Researcher: The target is a type II toxin-antitoxin system YafQ family toxin from Actinomycetota.

Target sequence: MLRVAYTAKFQRDVKRLKKKHYDLGPLEALIDLVAQNTPEALEELRRRHNMHDLKGEWSGSRECHVANAGDWLVIWRDEDTFVIFQRTGSHDDLFR

Starting nanobody, numbered sequentially along the chain: EVQLVESGGGLVQAGGFLRLSCELRGSTLNAPRAAWFRQAPGKEREFVAGMGLFGEYAEFVKGRFTISRDNAKSTVYLQMSSLKPEDTAIYFCARSVRFGGGRNPESYQYWGRGTQVTVSS

A model of the two together, with the target as the first chain:
């Protein structure tokens, strides 16, 4: 299981979601799934969470949906020994 | 070696308050979720509060207790208020390698030795 880090923006995003009364359980489960970094976890991320690589300014980062559907996204970057979570929120919040 | 050390327990009158502390001592621990459990004599160890990203509480303590953490001091806290005699128990600090370690004691890999809380009527 990889170590996990957060950007300052990710932490602010999480605080905003909590103020909006989001159930953060699915986000915590997703963080654990990404941190597992096993073939099975990656397959679940691709199949159930629509994981894909980002392009352009976000090159080197990945995105997925927190739930099986809906408008709740997470963006992270893989580093050599850890993953760093960069953003979470709606498409409008992240890509305006 | 990794040790979780609870403190702040003691004897208090009903309606009183206590602040429990759990300090991580030793090497760096990659266990992001912290939780408090309690065990009264003759009962199973039960979930009180947990914190991965934000605080989570058992139904019986919600509103009276607050979990918080100070990462700079490697310490997690349980602020307890409006204490009742039924809160009398040994309180254990626990850590899980998963953020969503849940409410089951079996989900936690690291445990402190506990601190006694006694609430008199």
């Amino acid at each position: 299981m990889l170590r996990v880090a957060y950007t300052a923006k990710f932490q602010r995003d999480v605080k905003r979601l909590k103020k909006k009364h989001y159930d953060l359980g699915p986000l915590e489960a997703l963080i654990d799934l990404v941190a597992q970094n096993t073939p099975e976890a990656l397959e679940e991320l691709r199949r159930r969470h629509n994981m894909h690589d980002l392009k352009g300014e976000w090159s080197g980062s990945r995105e997925c949906h927190v739930a099986n559907a809906g408008d709740w996204l997470v963006i992270w970057r893989d580093e050599d020994t850890f993953v760093i979570f960069q953003r979470t929120g709606s498409h409008d919040d992240l890509f305006r | 070696e990794v040790q979780l050390v609870e403190s702040g327990g003691g004897l208090v009158q009903a309606g009183g308050f206590l602040r429990l502390s759990c300090e991580l001592r030793g090497s760096t621990l990659n266990a992001p979720r912290a939780a408090w459990f309690r065990q009264a004599p003759g009962k199973e160890r039960e979930f009180v509060a947990g914190m991965g990203l934000f605080g989570e509480y058992a139904e019986f303590v919600k509103g009276r207790f607050t979990i918080s953490r100070d990462n700079a001091k490697s310490t997690v806290y349980l602020q307890m208020s409006s204490l009742k005699p039924e809160d009398t128990a040994i309180y254990f600090c626990a850590r899980s390698v998963r953020f969503g370690g849940g409410r089951n004691p079996e989900s936690y890999q690291y445990w402190g030795r506990g601190t006694q809380v006694t609430v008199s009527s």

Modeller: All structures and mutation effects here are inferred from predictions rather than measured.

Researcher: The first trial changes the binder's CDR1 with Leu29 to Arg, Asn30 to Phe and Ala31 to Phe. What happens?

Modeller: The combination is predicted to be deleterious. Of these residues, only Asn30 reaches the target in the starting design, grazing Arg3. The variant has no reliable placement, so contacts cannot explain the loss.

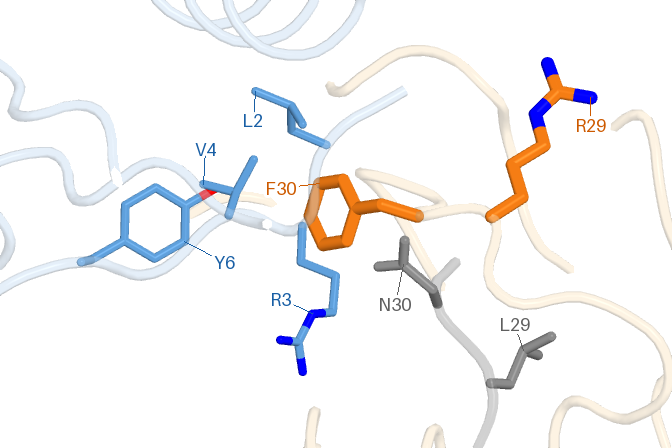
Asn30 to Phe and Leu29 to Arg near target Arg3 and Val4, with old side chains gray, new ones orange and target residues blue. Dashes in these pictures mark polar contacts in a single prediction; only those that persist from model to model count as bonds in the text.

Researcher: What about Leu53 to Phe in CDR2, with Val97 to Tyr in CDR3?

Modeller: That is computed to be unfavorable. Leu53 lies against a largely hydrophobic patch formed by the target's Tyr6, Val14, Leu27, Glu28 and Ile31, while Val97 brushes its Met1. Both side chains grow, but the resulting pose is too uncertain to show how either fits.

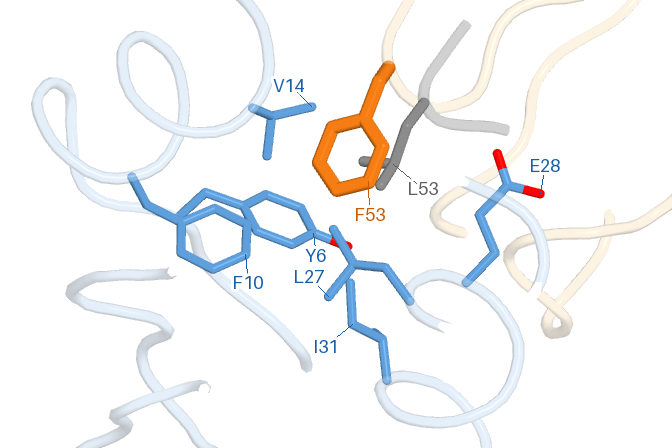
Leu53 to Phe beside target Tyr6, Val14, Leu27 and Ile31.

Researcher: And Leu53 to Phe with Gly100 to Ala in CDR3?

Modeller: This pair is predicted to be deleterious too. Gly100 normally makes a backbone hydrogen bond to the target's Asp32. Alanine could keep such a bond, but no dependable complex emerges, and neither mutation can be blamed alone.

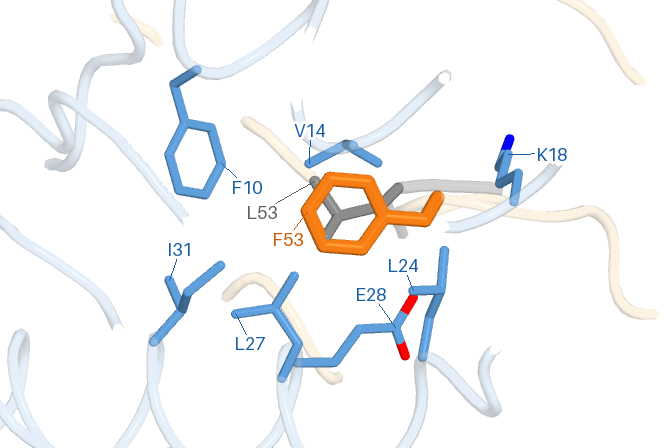
Leu53 to Phe among target Val14, Leu24, Leu27 and Ile31.

Researcher: Suppose we combine Leu53 to Ala, Phe99 to Pro and Gly100 to Phe.

Modeller: The computed effect is unfavorable, with no trustworthy pose. Phe99 in CDR3 covers the target's Val4, Tyr6, Glu28 and Ile31, and its backbone hydrogen-bonds to Asp32. Shrinking both Leu53 and Phe99 probably removes important hydrophobic surface, and proline lacks a backbone NH to donate.

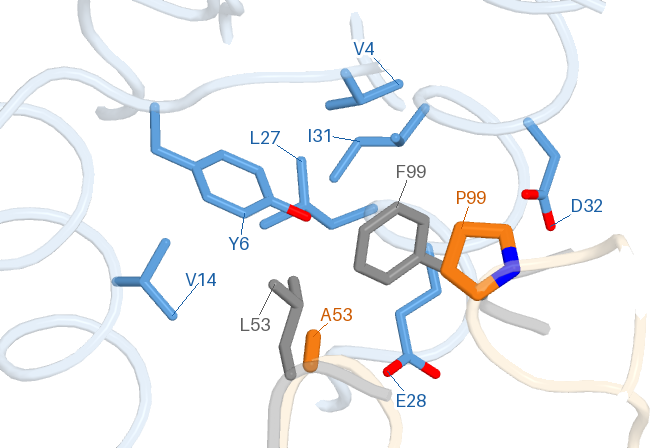
Phe99 to Pro and Leu53 to Ala, overlaid on the parent pose near target Tyr6, Ile31 and Asp32.

Researcher: How do Arg33 to Ile in CDR1, Leu53 to Ala and Phe54 to Met fare?

Modeller: They are predicted to be deleterious. Arg33 sits at the edge of the target's Glu28, and Phe54 in CDR2 rests on its Val14, Lys15, Lys18 and Leu24. The variant cannot be placed with confidence, though alanine at 53 would again leave the hydrophobic patch poorly filled.

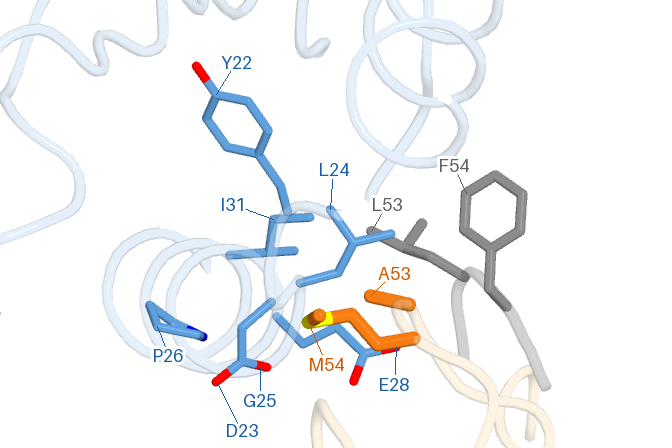
Leu53 to Ala and Phe54 to Met, overlaid on the parent pose near target Leu24, Glu28 and Ile31.

Researcher: Next come Gly52 to Arg, Leu53 to Arg and Gly55 to Ala, all in CDR2.

Modeller: These are computed to be unfavorable, so the starting design remains the parent sequence. Gly52 and Gly55 only skim the target's Glu28 and Lys18, respectively. The new pose is unreliable, but putting a charge at 53 against nonpolar residues is a plausible cost.

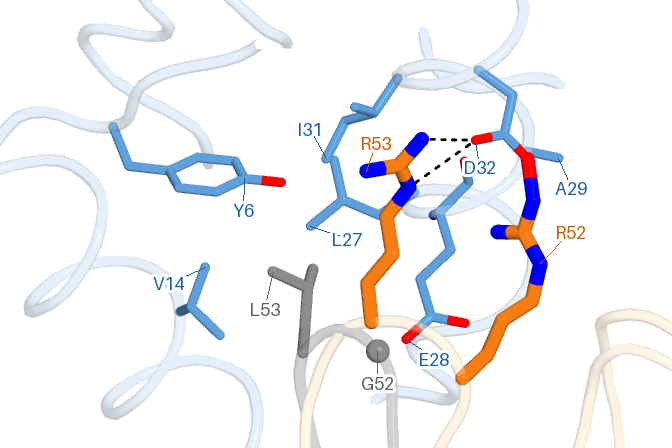
Leu53 to Arg and Gly52 to Arg near target Tyr6, Leu27, Glu28 and Ile31.

Researcher: What do Asn30 to Gln, Ala31 to Phe and Gly55 to Glu do?

Modeller: They are predicted to be beneficial, and all enter the parent sequence. Where Asn30 grazed the target's Arg3, the longer Gln30 lies against Arg3 and Val4 and hydrogen-bonds to the Val4 backbone in a strand. Phe31 makes no lasting contact, and Glu55 only skims target Lys18. The binder's Thr28 also gains a backbone hydrogen bond to Arg3, and its Arg33 a salt bridge with Glu28. Glutamine's reach may help, though it is not tested alone.

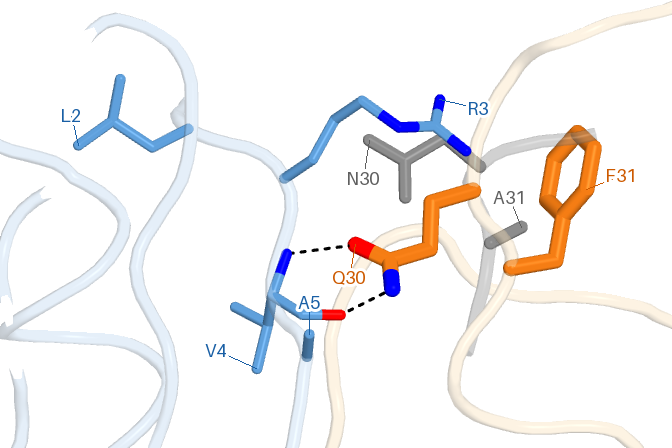
Asn30 to Gln and Ala31 to Phe beside target Arg3 and Val4.

Researcher: From there, what about Gly52 to Leu and Phe54 to Arg?

Modeller: The prediction is strongly deleterious, without a credible pose. Phe54 now rests on the target's Lys18, Leu24 and Glu28. Arginine might be repelled by Lys18, and leucine might crowd the loop where Gly52 approaches Glu28.

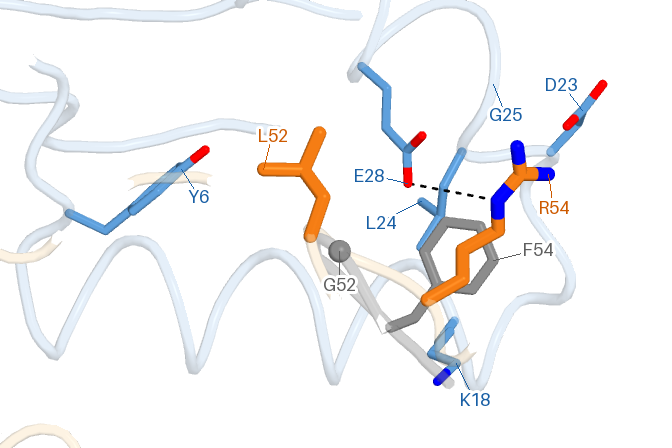
Phe54 to Arg and Gly52 to Leu near target Lys18, Leu24 and Glu28.

Researcher: And Gln30 to Phe, Val97 to Glu and Arg98 to Asn?

Modeller: That set is computed to be highly unfavorable, and its placement is uncertain. Phenylalanine cannot make Gln30's side-chain hydrogen bond to target Val4. CDR3 also becomes more negative where Val97 and Arg98 brush the target's Met1 and acidic Asp32. Either change could contribute.

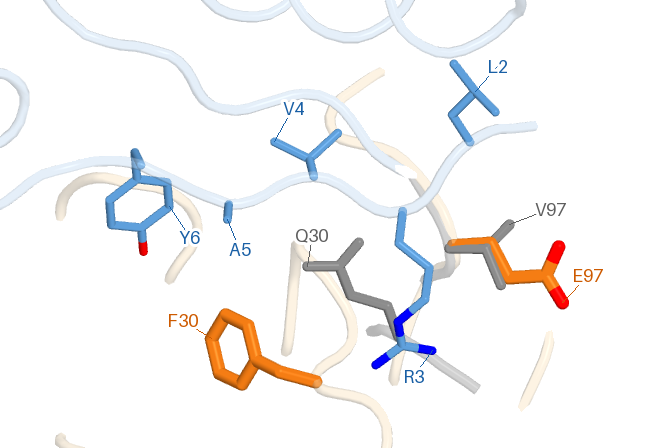
Gln30 to Phe and Val97 to Glu, overlaid on the parent pose near target Arg3, Val4 and Tyr6.

Researcher: What if Leu29 to Arg is paired with Val97 to Tyr?

Modeller: The pair is predicted to be beneficial and is carried forward. Tyr97 settles against the target's Met1, which valine only brushed, and aromatic rings suit methionine's flexible, nonpolar side chain. Arg29, like leucine, merely grazes target Arg3. Both mutations appeared in earlier unfavorable sets, so their company seems to matter.

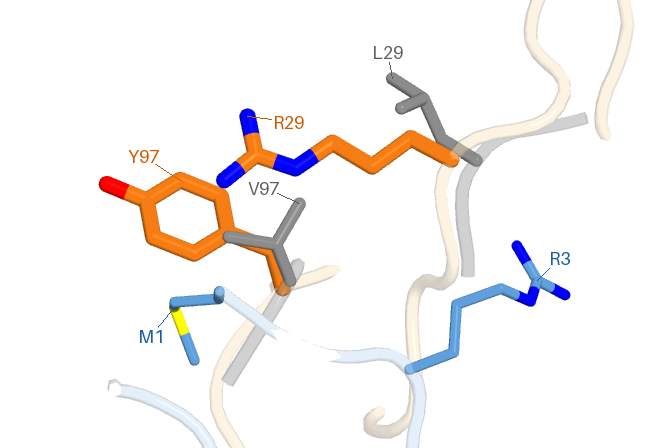
Val97 to Tyr and Leu29 to Arg beside target Met1 and Arg3.

Researcher: The next trial has Ala34 to Ser in CDR1, Leu53 to Phe and Phe54 to Ser.

Modeller: It is computed to be favorable and becomes the parent sequence. Phe53 keeps leucine's contacts, extends to the target's Leu24, and makes backbone hydrogen bonds to Lys18 and Glu28. Ser54 only grazes Leu24 and Glu28, and position 34 stays off the target. In CDR1, Arg29 moves against target Arg3, while Thr28 and Gln30 lose their hydrogen bonds. The smaller Ser54 may make room for Phe53, which fared poorly beside Phe54, although other positions differ too.

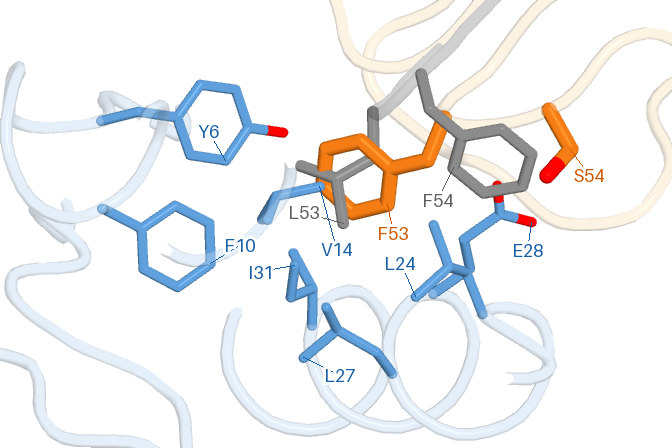
Leu53 to Phe and Phe54 to Ser against target Tyr6, Val14, Leu24, Leu27 and Ile31.

Researcher: How about Arg98 to Thr with Phe99 to Leu?

Modeller: A large deleterious effect is predicted. Thr98 keeps arginine's contact with target Met1 and adds Asp32. Leu99 retains the target's Glu28 and Ile31 and the backbone bond to Asp32, but no longer presses against that aspartate. Such modest changes explain little, though losing the ring or the positive charge near acidic residues may matter.

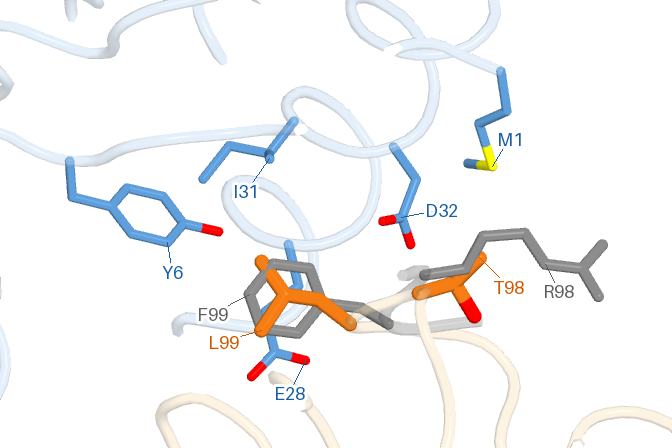
Phe99 to Leu and Arg98 to Thr near target Met1, Ile31 and Asp32.

Researcher: What happens with Phe53 to Tyr and Phe99 to Tyr?

Modeller: They are computed to be very unfavorable, leaving no convincing pose. Each adds just a hydroxyl to a ring that lies against the target's Ile31 and its neighbors. I infer that at least one site lacks the room or a hydrogen-bond partner for it.

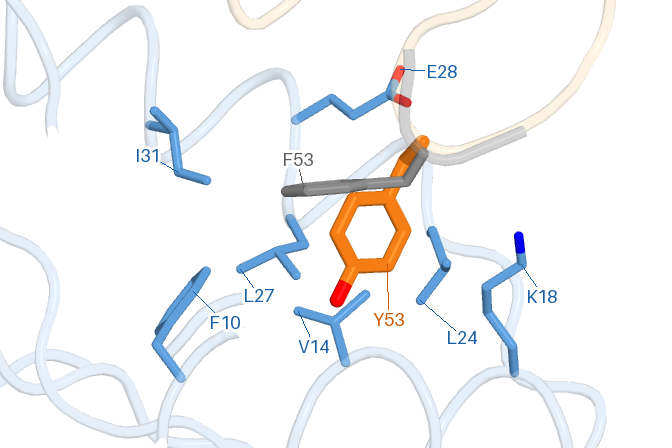
Phe53 to Tyr, overlaid on the parent pose among target Val14, Leu24, Leu27 and Ile31.

Researcher: And Pro32 to Leu in CDR1, with Gly100 to Ala?

Modeller: These are predicted to be beneficial, and both join the parent sequence. Pro32 only brushed the target's Tyr6, whereas Leu32 nestles against its Val4, a good nonpolar match. Ala100 preserves the backbone bond to target Asp32. The new packing is a likely contributor, though alanine might also steady CDR3.

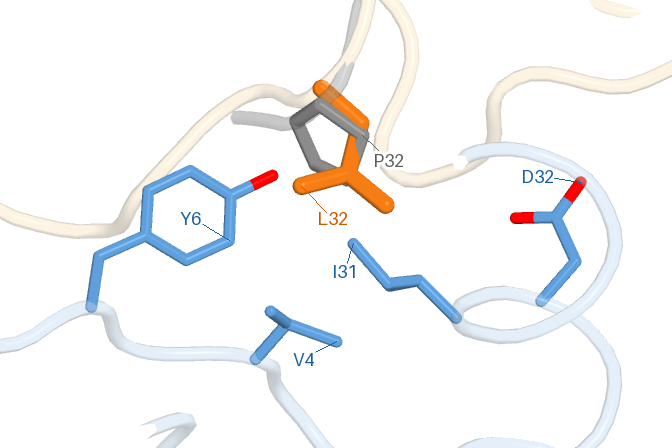
Pro32 to Leu near target Val4, Tyr6 and Ile31.

Researcher: What about Gln30 to Arg and Arg98 to Lys?

Modeller: The effect is predicted to be neutral, so the parent sequence stays. Gln30 now leans on the target's Tyr6, and arginine does likewise. Lys98 only skims target Met1 and Asp32, loosening the Met1 contact, but a close approach between the positive charges of binder Arg29 and target Arg3 disappears. These changes may offset each other.

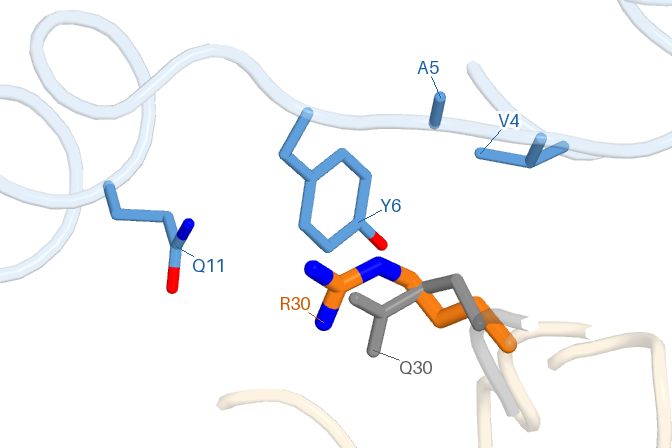
Gln30 to Arg beside target Val4, Ala5 and Tyr6.

Researcher: Suppose we take Gly52 to Ala and Phe53 to Leu.

Modeller: That is computed to be unfavorable. Leu53 keeps the backbone bonds and the target's Leu24, Leu27 and Glu28, but loses Tyr6, Val14 and Ile31. Ala52 grazes Glu28 as glycine did, and binder Arg33 gains a salt bridge to it. That gain apparently cannot make up for a partly filled patch.

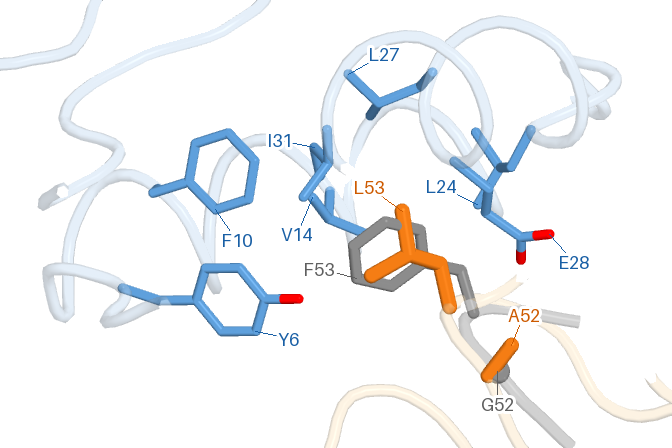
Phe53 to Leu and Gly52 to Ala near target Tyr6, Val14, Leu27 and Ile31.

Researcher: How do Arg29 to Tyr, Ser54 to Asn and Glu55 to Tyr compare?

Modeller: They are predicted to be deleterious. Tyr29 replaces the like-charge pairing with a hydrogen bond to target Arg3, and Asn54 gains a backbone bond to Glu28. However, Glu55 forms a salt bridge with the target's Lys18 in the parent sequence, and Tyr55 has no stable contact. Losing that charge pair may outweigh the new bonds.

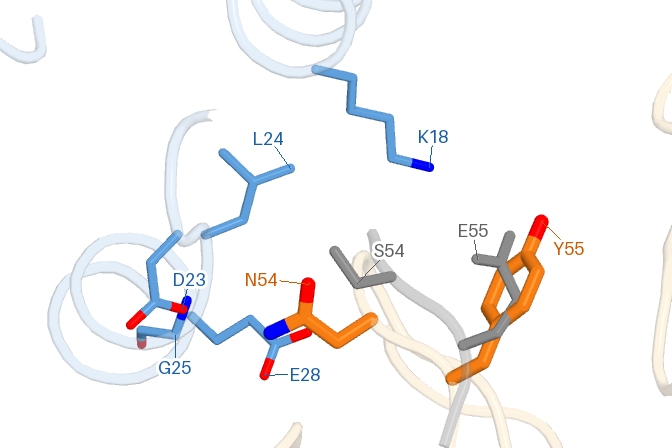
Ser54 to Asn and Glu55 to Tyr near target Lys18, Leu24 and Glu28.

Researcher: And Arg29 to Tyr with Phe99 to Ala?

Modeller: The computed result is unfavorable. Tyr29 rests on target Arg3, this time without a hydrogen bond. Ala99 keeps the target's Glu28, Ile31 and the backbone bond, but loses the packing against Asp32, while binder Ala100 moves against Glu28. The missing ring is a likely cost, though Tyr29 is common to this trial and the previous one.

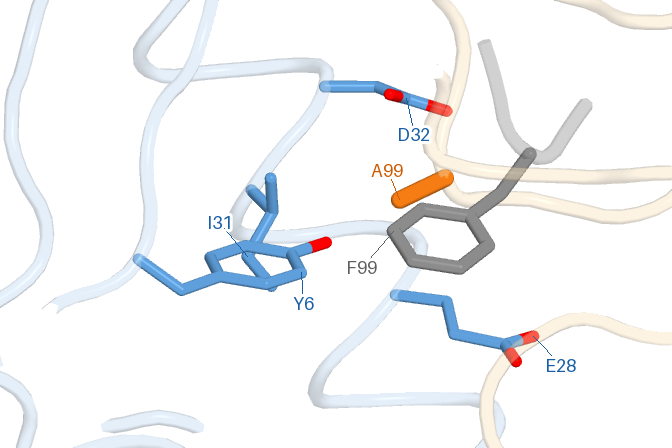
Phe99 to Ala near target Tyr6, Glu28, Ile31 and Asp32.

Researcher: What do Leu32 to Asp and Gly52 to Asp do?

Modeller: They are predicted to be strongly deleterious. The binder adopts a different pose, with its Asp32 leaving target Val4 to lie against and hydrogen-bond with Tyr6. Asp52 leaves the target's Glu28 for a salt bridge with Lys18. Lost nonpolar packing and repulsion from Glu28 could drive the shift.

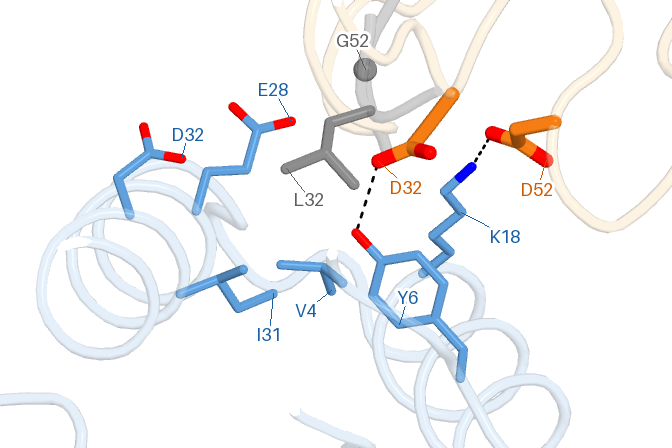
Leu32 to Asp and Gly52 to Asp near target Val4, Tyr6, Lys18 and Glu28.

Researcher: Which design is best overall?

Modeller: The one formed by adding Pro32 to Leu and Gly100 to Ala. It is computed to be far more favorable than the start, with a confidently predicted interface.

Final sequence: EVQLVESGGGLVQAGGFLRLSCELRGSTRQFLRSAWFRQAPGKEREFVAGMGFSEEYAEFVKGRFTISRDNAKSTVYLQMSSLKPEDTAIYFCARSYRFAGGRNPESYQYWGRGTQVTVSS

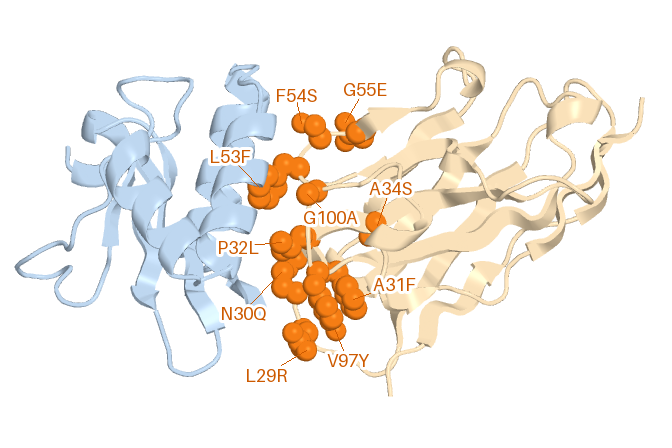
The final complex, with the target pale blue, the binder pale orange and side chains that differ from the start as orange spheres.

Researcher: So what does this target want from a binder?

Modeller: The predictions favor phenylalanine at binder position 53, with a small neighbor at 54, filling the patch around the target's Tyr6, Val14, Leu24, Leu27 and Ile31. They favor another phenylalanine at 99 over the target's Glu28, Ile31 and Asp32, with backbone bonds from positions 99 and 100 to that aspartate.

Around this core, they favor nonpolar Leu32 against target Val4 and acidic Glu55 opposite target Lys18. Long polar side chains suit positions 30 and 98, beside the target's Tyr6 and Met1.

Combinations that shrink the ring at 53 or 99, give both rings hydroxyls, replace Gly52 or put a charge at binder position 32 or 53 are predicted to do worse, even when new polar bonds form. Because the mutations come in groups, each single-position preference remains an inference.